The binder covers a mostly helical surface of a MarR family transcriptional regulator from Methanosarcina horonobensis, where hydrophobic and charged side chains lie close together. All structures and binding effects here come from computation, not measurement.

Target sequence: MIDSKRDKLFEEIMQAGREESRLSILFRNLIAEKVGSNITDQECMDFLMEMGKATPGDLARITGLTTGAITSVIDRLERAGFVKRERDTKDRRKVFVKPIAGSAEKAEKVYSSFVEDMLQYMDKYSDSELELIRDHYQNMAKIFARQIEKLNQEK

Starting binder, 88 residues: MSAREEIRALVERGSPEDLRRAAELLVRAAKEGLRQFGPQFYVPLELAKRALERYREPGVQEALRDLVDIVFDKIERLERIQAAAARR

Modelled complex:
Amino acid sequence: MIDSKRDKLFEEIMQAGREESRLSILFRNLIAEKVGSNITDQECMDFLMEMGKATPGDLARITGLTTGAITSVIDRLERAGFVKRERDTKDRRKVFVKPIAGSAEKAEKVYSSFVEDMLQYMDKYSDSELELIRDHYQNMAKIFARQIEKLNQEK
Amino acid sequence: MSAREEIRALVERGSPEDLRRAAELLVRAAKEGLRQFGPQFYVPLELAKRALERYREPGVQEALRDLVDIVFDKIERLERIQAAAARR
């Protein structure tokens, strides 16, 4: 027997998830504009901050961009003071891109405001309710990872 | 004594002044994490600021105990990732 209340709740959850995804993308774009960048620039910066340095080839692979496009990203970031290119003195064909410390500070106030709102919103939930929310996002990430792998294997 | 050990000691002593100081040091550590490693430190930073604002409230000692691990486990993991990348 189909439970119409459960089916309606599933539809409402999925609709809310689509709305959140759309707003998350818009929010990240507005932050990027505020600091003089775009989403691709921020993906490169996130990778560089985590890894400490990367080659342009590494950055092209994580973004899916062509060599020419990634060069433009690096030029823009260097001109804005977010990264620096360094050549290896022993092998001049090796170029590393390194982040400049402190670049994330430009967006700190905006992210602090968002995190504060999120923490205040979540304060009204019990620990077991927060565990359910955590479990939901973890399971969704696993589902996406499996579906992405499936699509990549079909190519 | 490492920053992690200093902050842990303050949290375990647990006086209001010790907890305030531990929260202050955690804010500094999370800000340095943000500077070096980027946005994954925004949430730890905001949690540390909240503990500093509320250091007299019940439960803050346990929250700070957990937060020390959250902040420094992240730092140590990222340092290992960067060290491994540099070896190539």

## Step 1: Position 43

Problem: What is the predicted verdict on editing Val43 to Ala in the binder?

Solution: Unfavourable; binding goes down. Val43, in the binder's third helix, rests against target Val115. The alanine variant has no reliable docked structure, perhaps because a lone methyl group covers too little of this hydrophobic spot. Val43 stays.

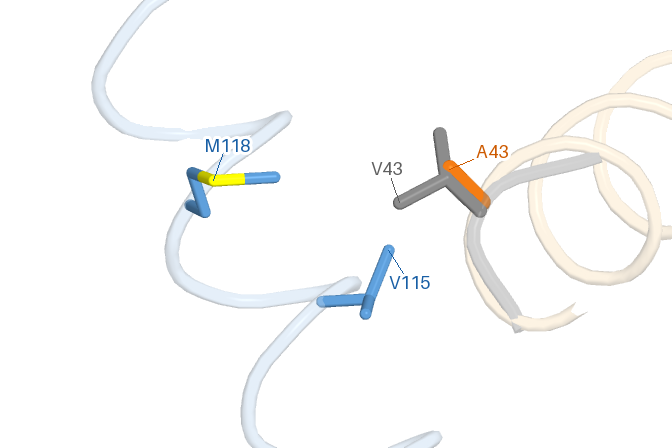
Val43 to Ala, overlaid on the earlier pose, with the old side chain gray, the new one orange and target Val115 and Met118 blue. In every panel, a dashed line is a polar contact in that particular model; the text goes by what most predictions agree on, which may be fewer bonds.

## Step 2: Position 82

Problem: With Gln82 edited to Tyr, is the binder predicted to hold on more firmly?

Solution: No, about as firmly as before. From the fourth helix, Gln82 hydrogen-bonds to the backbone of target Met49 and Glu50. Tyrosine keeps only the Met49 bond, while binder Arg35 and Ala85 gain hydrogen bonds to target Gly102 and Lys53. Gains and losses apparently cancel, and Gln82 stays.

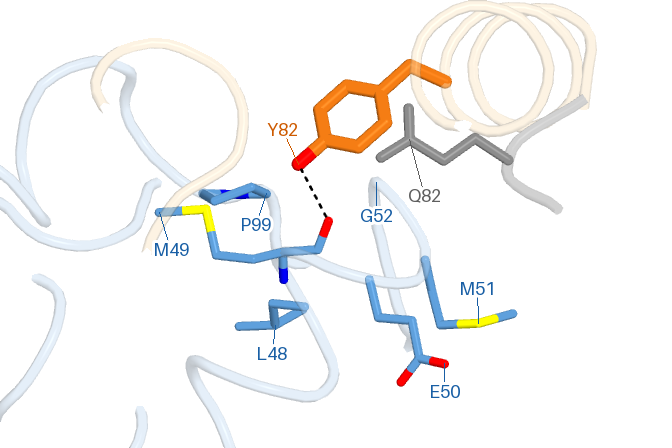
Gln82 to Tyr, with target Met49, Glu50, Met51 and Gly52.

## Step 3: Position 35

Problem: Can the Arg35 to Lys variant out-bind the best design so far in the model?

Solution: No, it ties. Arg35, in the second helix, only grazes target Met49, Ala101 and Gly102; lysine grazes Met49 and Glu105. Exchanging two loosely engaged positive side chains seems to matter little. Arg35 stays.

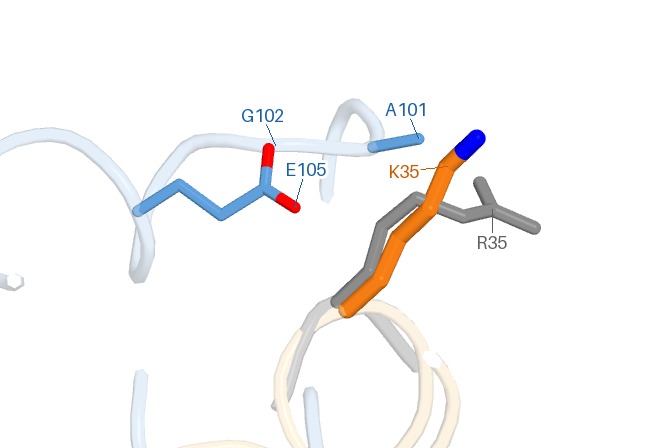
Arg35 to Lys, with target Ala101, Gly102 and Glu105.

## Step 4: Positions 36, 42 and 50

Problem: If Gln36 to Tyr, Tyr42 to Ile and Arg50 to Gly are made together, does predicted binding suffer?

Solution: Yes, it suffers. Originally, Gln36 brushes target Met49, Tyr42 hydrogen-bonds to the Ala104 backbone and leans on Glu108 and Tyr111, and Arg50 forms a salt bridge with Asp123. The variant docks uncertainly, and this step cannot apportion blame. All three edits are dropped.

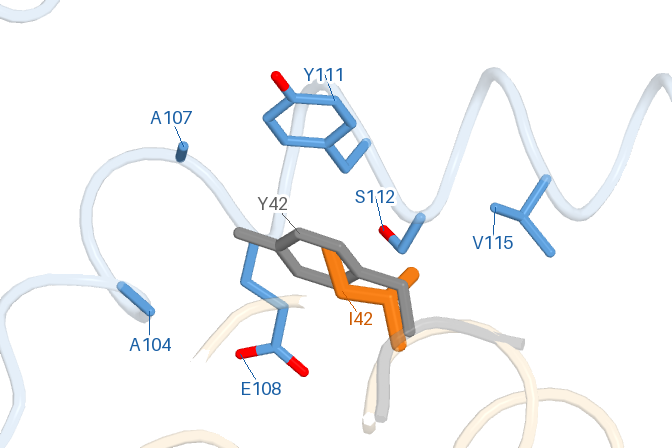
Tyr42 to Ile, with target Ala104, Glu108 and Tyr111.

## Step 5: Position 50

Problem: Is the Arg50 to Gly variant a poorer predicted binder than the best design so far?

Solution: Yes, a poorer binder, with no dependable pose. Glycine cannot pair with target Asp123 and may also loosen the binder's third helix. This edit alone could account for the previous result. Arg50 stays.

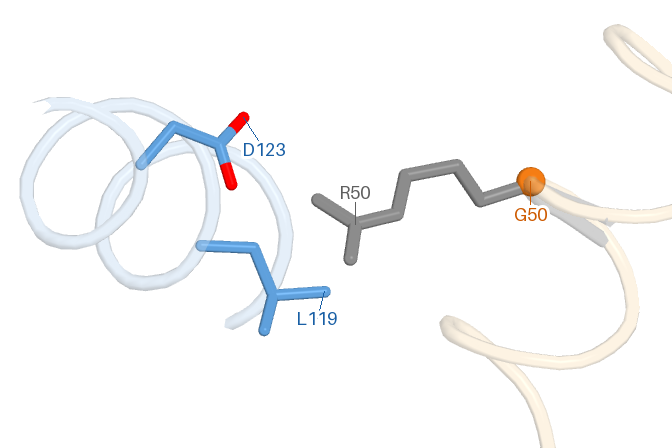
Arg50 to Gly, overlaid on the earlier pose, with target Leu119 and Asp123.

## Step 6: Positions 36, 49 and 78

Problem: What is the computed verdict on combining Gln36 to Tyr, Lys49 to Ala and Leu78 to Lys?

Solution: Unfavourable; binding goes down. The edits enlarge a residue near target Met49, remove a salt bridge to Glu108 and put charge where leucine meets Glu50. No convincing complex emerges, and no single cause is isolated. None is kept.

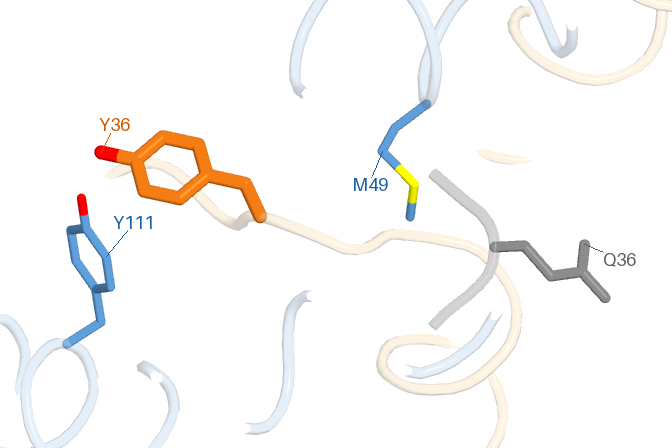
Gln36 to Tyr, overlaid on the earlier pose, with target Met49 and Tyr111.

## Step 7: Position 46

Problem: Does editing Glu46 to Pro give a firmer predicted hold?

Solution: Yes, firmer. Glu46, in the third helix, lies against target Ser112, Val115, Leu119 and the like-charged Glu116. Proline touches only Val115, while binder Leu34 gains contact with Glu105 and Arg35 bonds to the Gly102 backbone. Relief from charge repulsion plausibly outweighs the lost packing. Pro46 is carried forward.

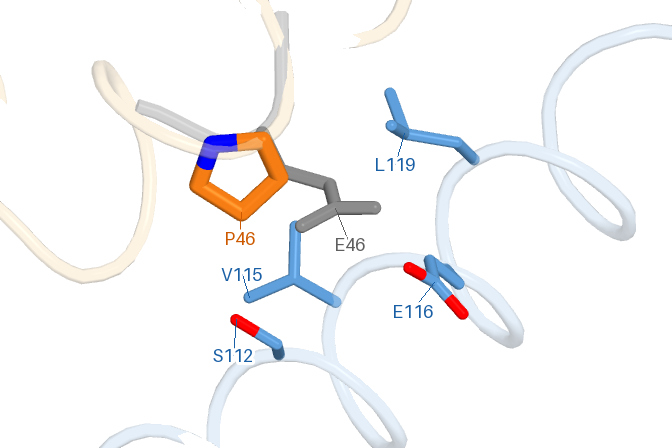
Glu46 to Pro, with target Ser112, Val115, Glu116 and Leu119.

## Step 8: Position 49

Problem: Is the Lys49 to Trp variant expected to out-bind the best design so far?

Solution: No, it ties. Lysine's salt bridge to target Glu108 gives way to a glancing touch, and binder Arg50 loses its bridge to Asp123. Neither pairing seems essential here, so glycine's harm in step 5 may reflect more than lost charge. Lys49 stays.

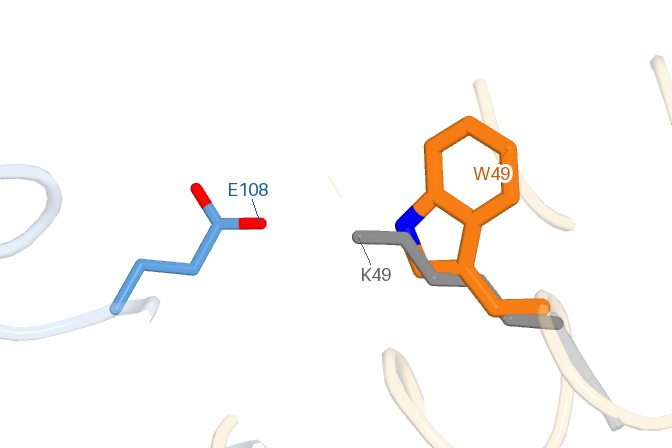
Lys49 to Trp, with target Glu108.

## Step 9: Position 42

Problem: If Tyr42 is edited to Ala, does computed binding suffer?

Solution: Yes, it suffers. Alanine still meets target Tyr111, but the hydrogen bond to the Ala104 backbone disappears, and binder Leu34 lets go of Glu105. So small a side chain probably leaves this part of the interface underfilled. Tyr42 stays.

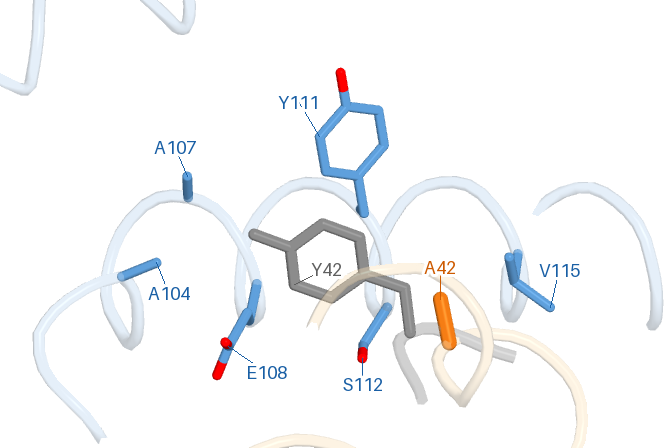
Tyr42 to Ala, with target Ala104, Glu108 and Tyr111.

## Step 10: Position 78

Problem: Does editing Leu78 to Arg make a poorer predicted binder?

Solution: Yes, a poorer one. Both side chains rest on target Glu50 from the fourth helix, and arginine forms no salt bridge despite its opposite charge. The contacts do not explain the decline. Leu78 stays.

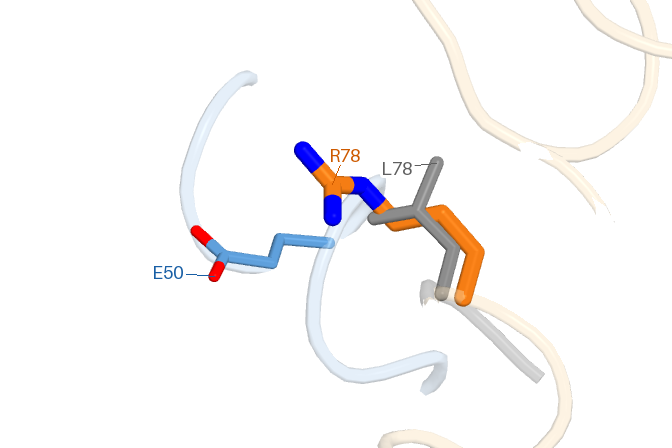
Leu78 to Arg, with target Glu50.

## Step 11: Position 46

Problem: What verdict would you expect the model to give Pro46 to Val?

Solution: Favourable; predicted binding goes up. Valine adds target Ser112 to the Val115 contact. Binder Leu34, Tyr42 and Val43 also regain Ala104, Glu108 and Val115, respectively. Valine is uncharged like proline but has a backbone NH, which may help the helix seat better. Val46 is carried forward.

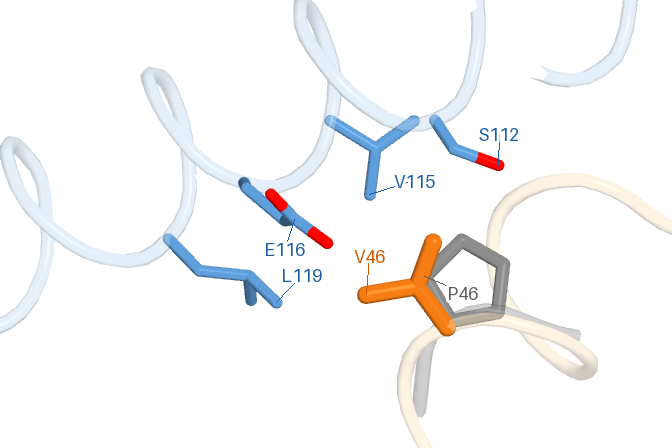
Pro46 to Val, with target Ser112, Val115, Glu116 and Leu119.

## Step 12: Position 78

Problem: With Leu78 edited to Asp, is the modelled hold firmer?

Solution: No, less firm. Aspartate makes no lasting target contact, and binder Gln82 loses its hold on Met49, Met51 and Gly52. Repulsion from target Glu50 may contribute, but arginine also fares worse, suggesting that leucine's nonpolar shape matters. Leu78 stays.

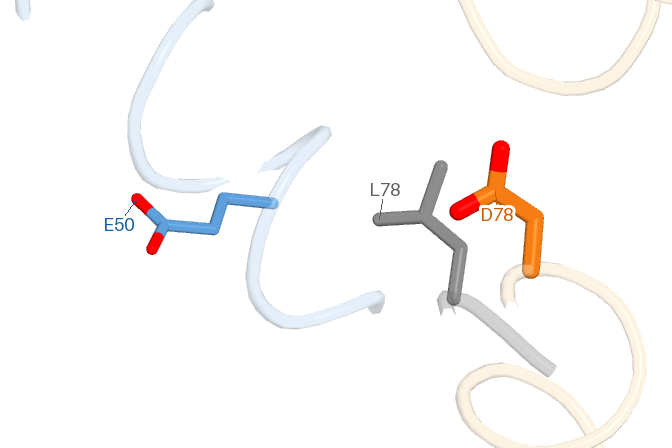
Leu78 to Asp, with target Glu50.

## Step 13: Position 37

Problem: Can the Phe37 to Gln variant out-bind the best design so far in the prediction?

Solution: No, it falls short. Phe37, in the second helix, skims target Met49 and Glu50. Glutamine nestles against Met49, Pro99 and Ile100 and hydrogen-bonds to Ser103 and the Ile100 backbone. However, binder Leu78, Ile81 and Gln82 each lose a contact, and weakening the fourth helix's grip seems to cost more. Phe37 stays.

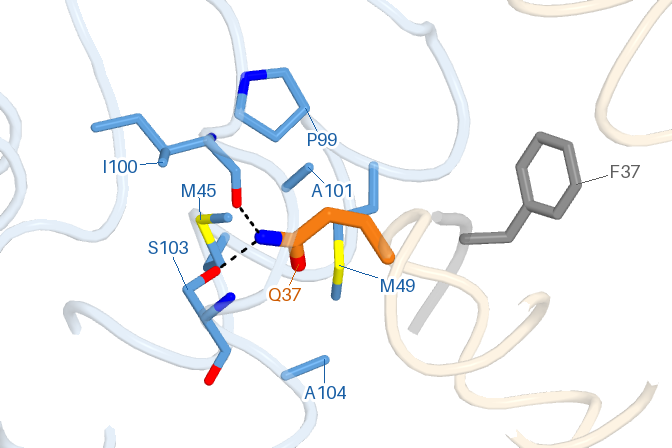
Phe37 to Gln, with target Met49, Pro99, Ile100 and Ser103.

## Step 14: Position 38

Problem: If Gly38 is edited to Tyr, is binding expected to suffer?

Solution: Yes, it is. This loop glycine sits lightly by target Met49 and Ala104, whereas tyrosine presses on Met49. New contacts appear elsewhere, but binder Leu34, Arg35 and Leu78 lose Ala104, Glu105 and Glu50, respectively. The bulky ring may shift the binder or strain its turn. Gly38 stays.

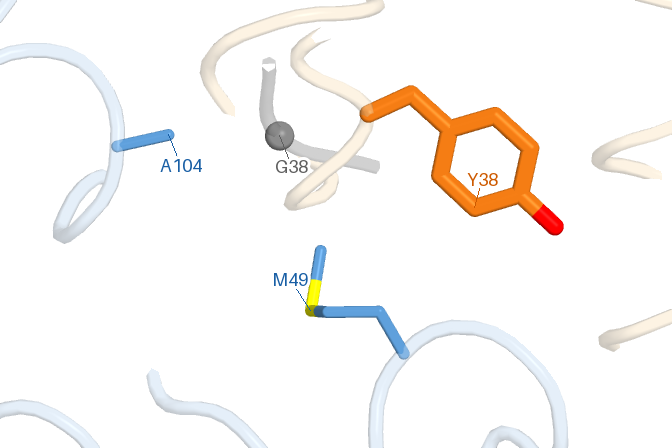
Gly38 to Tyr, with target Met49 and Ala104.

## Step 15: Positions 35, 39 and 42

Problem: Is a variant combining Arg35 to His, Pro39 to Met and Tyr42 to Val a poorer predicted binder?

Solution: No, it is a better one. His35 keeps arginine's backbone bond to target Gly102 and adds a hydrogen bond to Glu105. Pro39 touches target Asp46, whereas Met39 reaches Ala104, Ala107 and Tyr111. Val42 gives up tyrosine's hydrogen bond and settles against Tyr111 and Ser112.

Binder Arg77 gains a salt bridge with Glu50, while Lys49 loses its own with Glu108. Methionine may fill space that tyrosine vacates, but no edit can be credited individually. All three are kept.

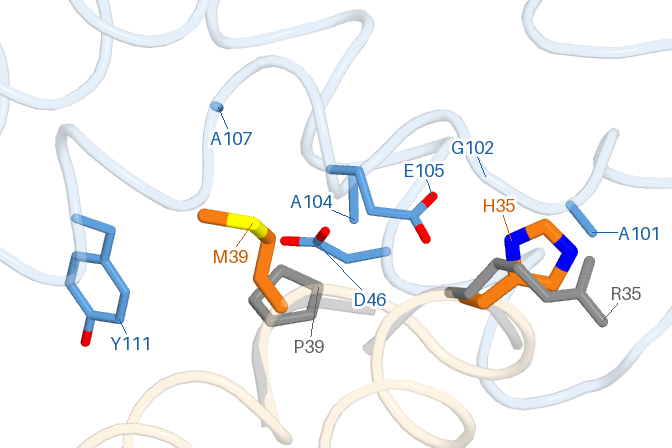
Arg35 to His and Pro39 to Met, with target Asp46, Gly102, Ala104, Glu105, Ala107 and Tyr111.

## What the predictions favor

The best design overall carries His35, Met39, Val42 and Val46. It is predicted to bind far better than the start, with a confidently modelled interface.

Final sequence: MSAREEIRALVERGSPEDLRRAAELLVRAAKEGLHQFGMQFVVPLVLAKRALERYREPGVQEALRDLVDIVFDKIERLERIQAAAARR

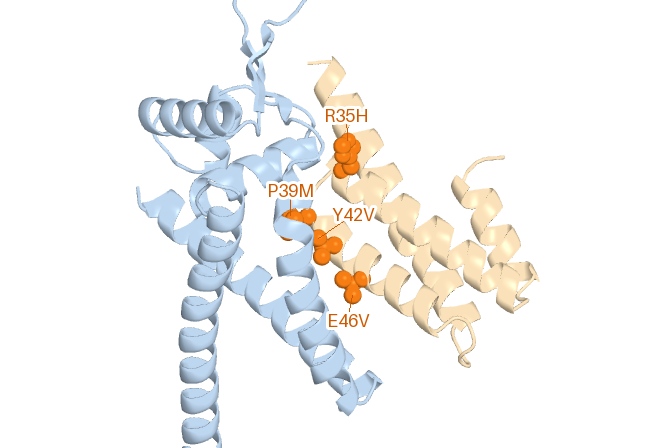
The final complex, with the target pale blue, the binder pale orange and side chains that differ from the start as orange spheres.

The predictions favor nonpolar side chains along the target helix running from Ala104 to Leu119. Binder Leu34, Met39, Val42, Val43, Leu45, Val46 and Leu47 provide that cover, with His35 hydrogen-bonding at one end. His35, Met39 and Val42 are supported only as a set.

At the second patch, target Met49 to Gly52, they favor nonpolar Leu78 and Ile81 with a hydrogen-bond donor at binder position 82. Arg77 pairs with target Glu50, although other salt bridges come and go without a predicted penalty.

On the binder, the predictions argue against an acid at 46, either charge at 78, alanine at 42 or 43, and glycine at 50. They also disfavor Gln37 and Tyr38, whose new contacts come at the expense of established ones.